Researcher: What is the target?

Modeller: CutA, a bacterial cation tolerance protein. The binder is a nanobody, and every structure and binding outcome here is an in silico prediction, not a measurement.

Researcher: The target sequence is: MEDQAIVVLVTAPDMETGREIGRILVEKKLAACANVISPVNSLFTWEGKINDEQEVLLIIKSRLSIFQDRLLPAILELHPYQVPEVLALPVLVGNPAYLEWIAESTAGEL

The starting nanobody, numbered sequentially rather than by an antibody scheme, is: QVQLVESGGGLVQAGGSLRLSCAASGFTISGKPSHWYRQAPGKEREWVAAIYKSDTYTHYADSVKGRFTISRDNAKNTVYLQMNSLKPEDTAVYYCNVWVNKNPFPAPLYWGQGTQVTVSS

In silico complex, binder last:
């Protein structure tokens, strides 16, 4: 099976936490890159009330083959929320050199 | 009422050891990501160590790796920072924080009041 590049979207409560998660994922070769974007306003209903919270968004570049067994468990371990937002999107097409770099940067830890 | 209280600071000679405690009340510390930070006079607060949801999943700043150990005693509802081979540059007020999660988000972040560590040459 060809290893599919993915982008994983994760929201985190603040920039410091987002950078911490991103750094650890890259250090452990679970992600090739993590962008941390701020500010993000998160609007949602909880306990019958509309909430409006400021967060950050991580855009994590990784591989599908390590998502379920390694990347997702690591994110869940590091993340302060009990049920964090972690959504993987497939990369349909991309710059081939960049896609190769994602594969290389996340190789060898399987 | 949620509260974190740091203790165990003091004056110590370079090369010495101290163990800091971060005692939690009003919530259970088990499974909650917790951090130690420090702030020296005139400097920005800097991250020192973290313990995550597992009692054994930990990370350290490069400046303290190999000298400091973070741990959690769930029965005592306390996070510890064992500091060995202390250096004058470790002098700071040390703070703990804990993410107290309530589903689904946001989890409030609680900070202690801090404990002073002074390392003399």
């Amino acid at each position: 099976m060809e290893d599919q590049a993915i982008v994983v979207l994760v929201t985190a409560p603040d920039m410091e936490t987002g950078r911490e998660i991103g750094r650890i994922l890259v250090e452990k070769k679970l992600a090739a890159c993590a962008n941390v974007i701020s500010p993000v306003n998160s609007l949602f209903t909880w306990e019958g009330k509309i909430n409006d919270e400021q967060e950050v968004l991580l855009i994590i570049k990784s591989r599908l083959s390590i998502f379920q067994d390694r990347l997702l468990p690591a994110i869940l371990e590091l993340h302060p929320y009990q049920v964090p937002e972690v959504l993987a999107l497939p990369v349909l097409v991309g710059n081939p050199a960049y896609l190769e770099w994602i594969a290389e940067s996340t190789a060898g830890e399987l | 009422q949620v509260q974190l209280v740091e203790s165990g600071g003091g004056l110590v000679q370079a090369g010495g050891s101290l163990r800091l405690s971060c005692a939690a009340s009003g919530f259970t510390i088990s499974g909650k990501p917790s951090h130690w930070y420090r702030q020296a006079p005139g400097k920005e607060r800097e991250w020192v160590a973290a313990i995550y949801k597992s009692d054994t999943y930990t990370h350290y700043a490069d400046s303290v790796k190999g000298r400091f150990t973070i741990s959690r005693d769930n029965a005592k509802n306390t996070v510890y920072l064992q500091m060995n081979s202390l250096k004058p540059e470790d002098t700071a007020v040390y703070y703990c924080n804990v993410w107290v999660n309530k589903n689904p988000f946001p989890a409030p972040l609680y900070w202690g009041q801090g404990t002073q560590v002074t390392v003399s040459s």

Where is the site?

Modeller: It spans target helices carrying E16, E20 and E77, a loop from H79 to V83, and strands bearing F44, W46 and E55. CDR2 meets the helices, while CDR3 reaches the loop and strands.

Researcher: In the first round, do I29V and N101P leave binding intact?

Modeller: Yes, and they are predicted to improve it, making this the current lead. CDR1 position 29 has no steady contact either way. In CDR3, proline keeps asparagine's packing on target Q82 but gives up its hydrogen bond to the P80 backbone. Binder H35 gains packing on target E20. Proline may stiffen the loop, though neither mutation is isolated.

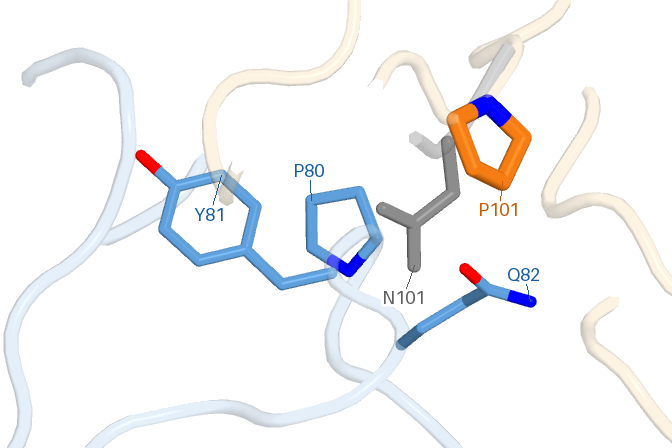
N101P beside target P80, Y81 and Q82, with the old side chain gray, the new one orange and target residues blue. In every panel, a dashed line is a polar contact in that particular model; the text goes by what most predictions agree on, which may be fewer bonds.

Researcher: After P33S and A107Y, does the binder attach better?

Modeller: No, it is predicted to attach less well, so the lead stays. CDR1 serine, like proline, only grazes target L78, H79 and P80. In CDR3, tyrosine loses alanine's packing on P80 and merely brushes other residues, perhaps being too bulky. Other contacts shift, with binder H35, K53 and Y57 losing some packing.

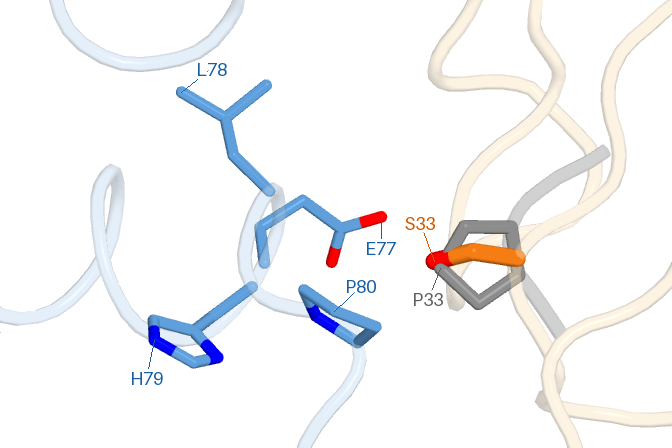
P33S near target L78, H79 and P80.

Researcher: Does the P33I, P106R variant bind less or more avidly than the current lead?

Modeller: Far more avidly, in the prediction, and it becomes the lead. Isoleucine packs against target L78, H79 and P80, which proline hardly reached. CDR3 proline 106 only rested on target E53, whereas arginine forms salt bridges with E53 and E55 and lies against F44 and Y81. Binder P104 also gains backbone hydrogen bonds to target Q82 and V83. Both mutations plausibly help, one filling space and the other complementing charge.

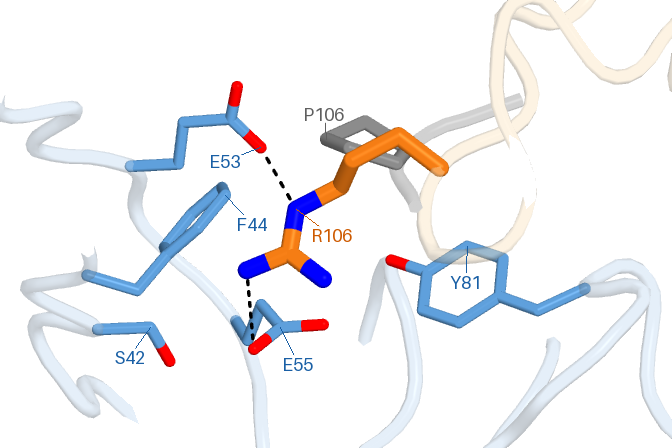
P106R among target F44, E53, E55 and Y81.

Researcher: Classify the effect of Y57V with P104V on binding.

Modeller: Predicted to be essentially unchanged, so neither is kept. CDR2 valine 57 still touches target E77 but loses tyrosine's reach to K28 and L78. CDR3 valine 104 loses target W46 while retaining the backbone bonds to Q82 and V83. The lost packing seems dispensable.

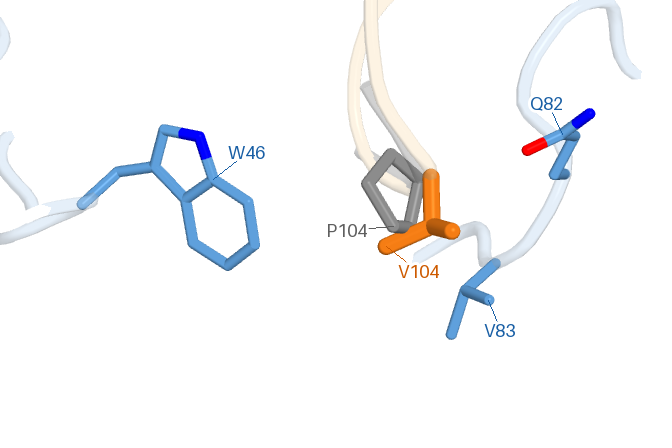
P104V beside target W46, Q82 and V83.

Researcher: Would the N103F, A107S variant bind less well than the lead?

Modeller: No, it is expected to bind about as well, and the lead stands. In CDR3, phenylalanine adds target F44 to asparagine's contact with W46. Serine trades alanine's packing on target P80 and Y81 for a hydrogen bond to the P80 backbone.

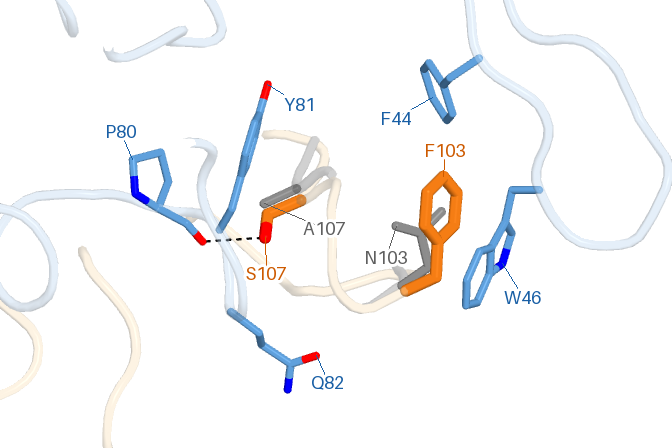
A107S and N103F with target F44, W46, P80 and Y81.

Researcher: Say what Y52R and N103S do to the interaction.

Modeller: They loosen it greatly in the model and are dropped. CDR2 tyrosine 52 hydrogen-bonds to target E20 and packs on E20, I24, E77 and L78. Arginine makes a salt bridge with E20 but no longer packs on it or I24. Serine 103 still touches target W46. Binder H35 loses its bond to E20, and binder R45 and R106 lose salt bridges to E16 and E55. Charge may be a poor substitute for a ring here.

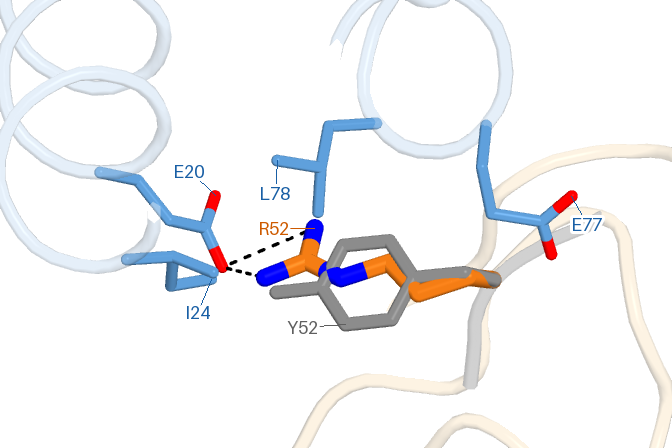
Y52R among target E20, I24, E77 and L78.

Researcher: Do A107S and P108E leave binding intact?

Modeller: Yes, and predicted binding improves, giving a new lead. This time serine bonds to the target P80 backbone while retaining alanine's packing on P80 and Y81. CDR3 position 108 has no steady contact before or after, and binder P104 loses packing on target V83. Since A107S brought no gain alongside N103F, an indirect contribution from P108E is possible.

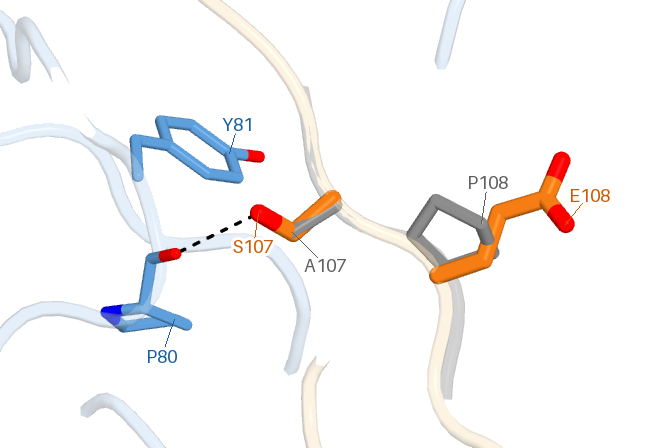
A107S and P108E near target P80 and Y81.

Researcher: With P104M and S107V, does the binder attach better?

Modeller: No, predicted attachment is much poorer, and both are discarded. Methionine swaps packing on target W46 for V83 and loses the backbone bond to Q82. Valine adds contact with target P13 but cannot make serine's hydrogen bond. Binder R106 also loses target F44, E55 and Y81, suggesting that the larger side chains displace the loop.

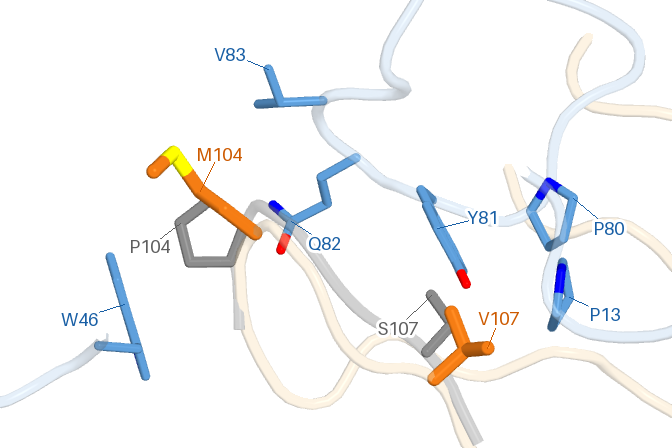
P104M and S107V with target P13, W46, P80, Y81, Q82 and V83.

Researcher: Is binding less or more avid with Y57N and S107W?

Modeller: Far less avid, as computed, so the lead holds. Asparagine hydrogen-bonds to target E77 but gives up K28 and L78. Tryptophan packs on target P13 and Y81 and bonds to Y81, yet loses P80 altogether. It may be too large for serine's place.

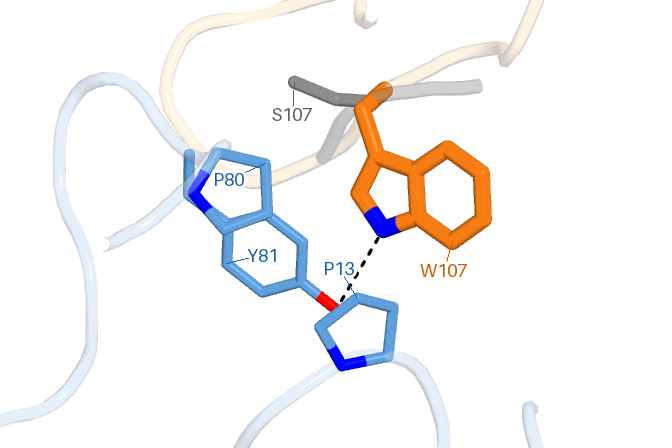
S107W beside target P13, P80 and Y81.

Researcher: How would you classify the effect of A50D and Y52W?

Modeller: Predicted binding is greatly decreased, and neither is retained. CDR2 alanine 50 scarcely meets target E20, while aspartate brings a negative charge close to that glutamate. Tryptophan keeps I24, E77 and L78 and adds K28, but loses tyrosine's bond and packing with E20. Repulsion and lost contact could each contribute.

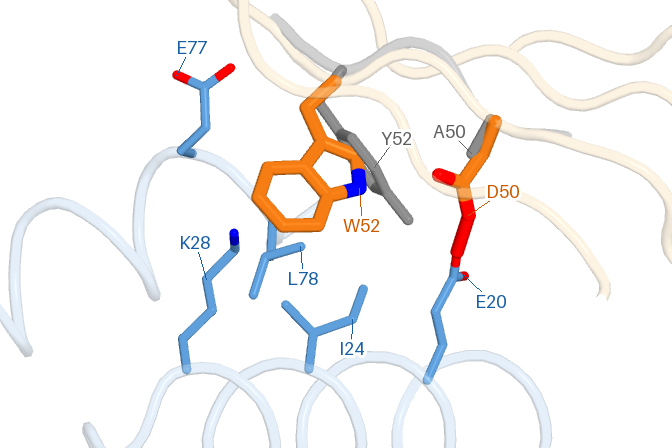
Y52W and A50D around target E20, I24, K28, E77 and L78.

Researcher: Would Y52F with S54Y bind less well?

Modeller: No, about as well by prediction, so the lead is unchanged. Phenylalanine preserves tyrosine's packing without the hydrogen bond to target E20, suggesting that the ring matters more than the hydroxyl. In CDR2, tyrosine 54 replaces serine's bonds to target E77 with packing. Binder K53 loses its backbone bond to E77, but T56 and Y57 gain bonds there, perhaps compensating.

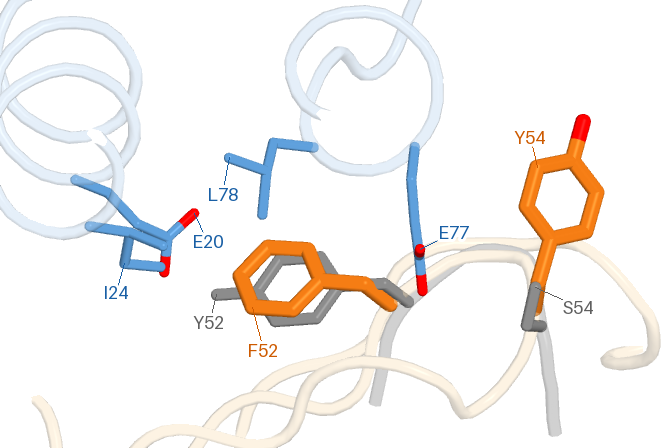
Y52F and S54Y near target E20, I24, E77 and L78.

Researcher: What do Y57D and F105P do to the interaction?

Modeller: They are predicted to loosen it and are set aside. Aspartate loses target K28 and L78 and puts a like charge beside E77, to which binder S54 loses a hydrogen bond. CDR3 proline 105 packs on target W46 and V83 as phenylalanine did, but neighbouring P104 loses its backbone bonds to Q82 and V83. Repulsion or an altered backbone could be responsible.

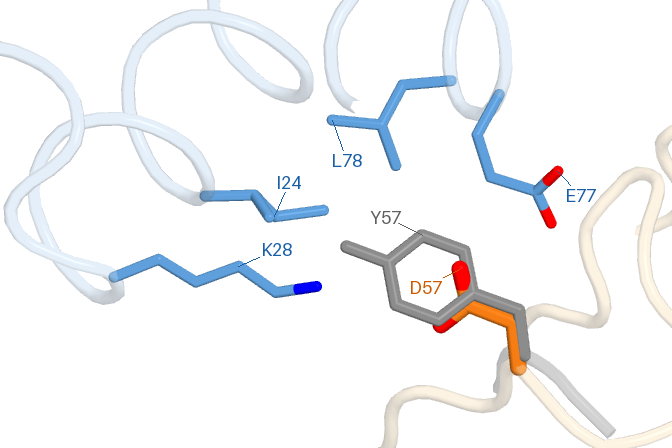
Y57D near target K28, E77 and L78.

Researcher: Do Y57T and S107A leave binding intact?

Modeller: Yes, predicted binding is essentially untouched, and the lead remains. Threonine exchanges packing on target K28 and L78 for a hydrogen bond to E77. Alanine still fits against target P80 and Y81, so serine's hydrogen bond looks optional.

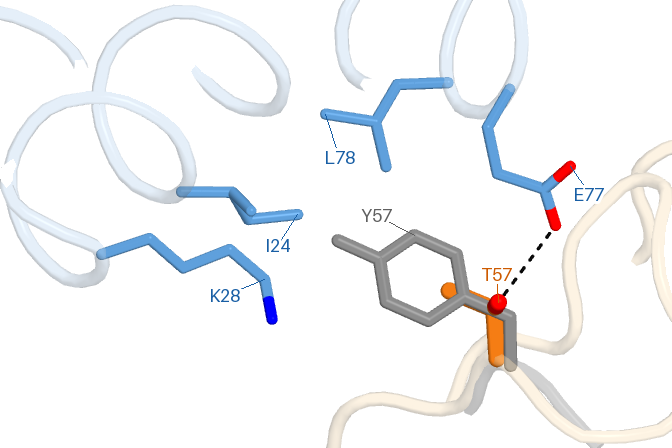
Y57T near target K28, E77 and L78.

Researcher: Does the binder attach better after I33L and P101L?

Modeller: No, less well in the model, so neither carries forward. Leucine 33 touches target L78, H79 and P80, as isoleucine did, and leucine 101 keeps proline's contact with Q82. The contacts don't explain the decline.

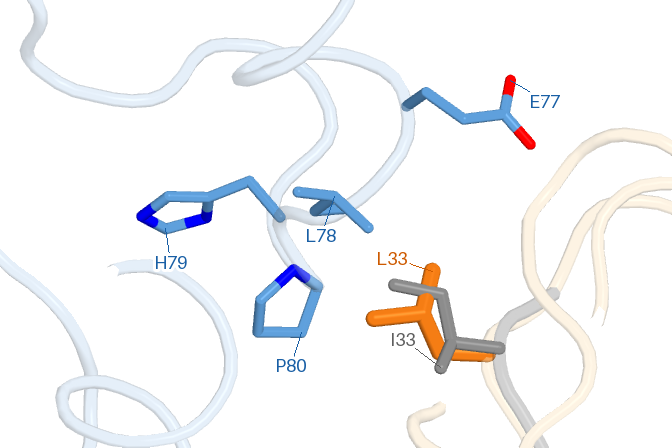
I33L beside target L78, H79 and P80.

Researcher: Does the Y57K, F105V variant bind less or more avidly?

Modeller: About equally avidly, as predicted, leaving the lead in place. Lysine retains only packing on target E77, with no salt bridge. Valine keeps target W46 but loses V83, and binder P104 loses its backbone bond to Q82. Neither aromatic ring appears essential.

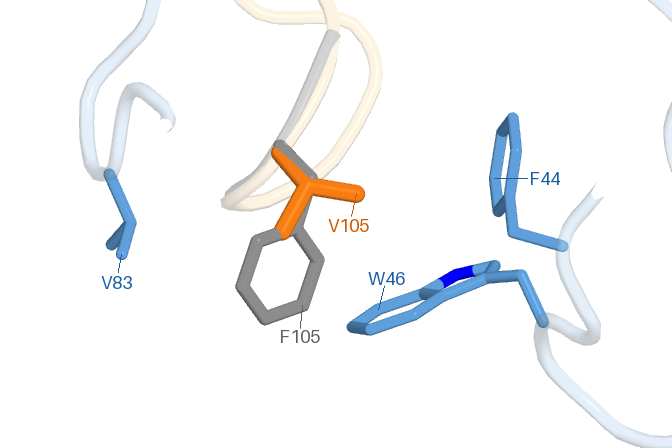
F105V near target F44, W46 and V83.

Researcher: Classify the effect of Y57N with S107A.

Modeller: Predicted binding is about unchanged, and the lead stays. Asparagine again bonds to target E77 in place of contacts with K28 and L78, while alanine keeps packing on P80 and Y81. Binder Y37 loses packing on target E16, and S54 a bond to E77. The earlier Y57N variant differed only in having tryptophan at 107, which points to that residue for its large drop.

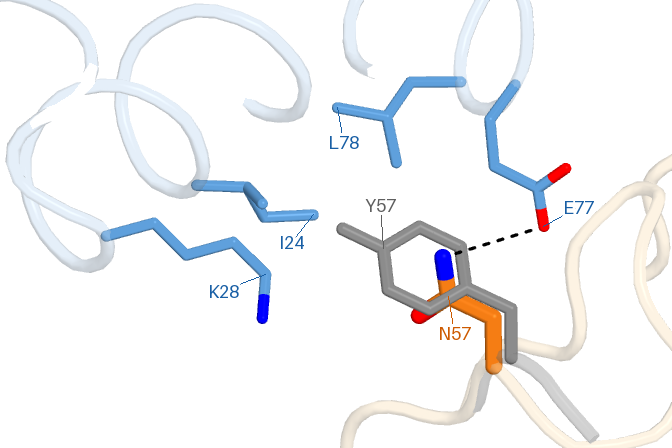
Y57N near target K28, E77 and L78.

Researcher: Which design is best overall?

Modeller: The lead from round seven, carrying I29V, P33I, N101P, P106R, A107S and P108E. It is predicted to bind far better than the start, with a confidently modelled interface.

Its sequence is: QVQLVESGGGLVQAGGSLRLSCAASGFTVSGKISHWYRQAPGKEREWVAAIYKSDTYTHYADSVKGRFTISRDNAKNTVYLQMNSLKPEDTAVYYCNVWVPKNPFRSELYWGQGTQVTVSS

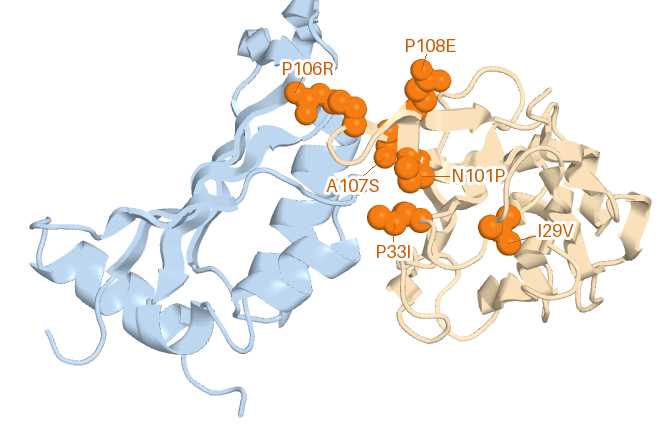
The final complex, with the target pale blue, the binder pale orange and side chains that differ from the start as orange spheres.

Researcher: What does this target want from a binder?

Modeller: The predictions favor arginine at binder 106 against target E53 and E55, together with isoleucine at 33 against L78 to P80. They favor tyrosine or phenylalanine at 52, covering target E20, I24 and L78, and a small serine or alanine at 107 against P80 and Y81. The best design also keeps proline at 101, P104's backbone paired with target Q82 and V83, and binder H35, Y37 and K53 bonded to E20, E16 and the backbone around H79, respectively. Binder 57 tolerates varied side chains.

The predictions argue against bulk at binder 107. Arginine or tryptophan at 52 and aspartate facing target E20 or E77 also look best avoided, though each appears only alongside another mutation.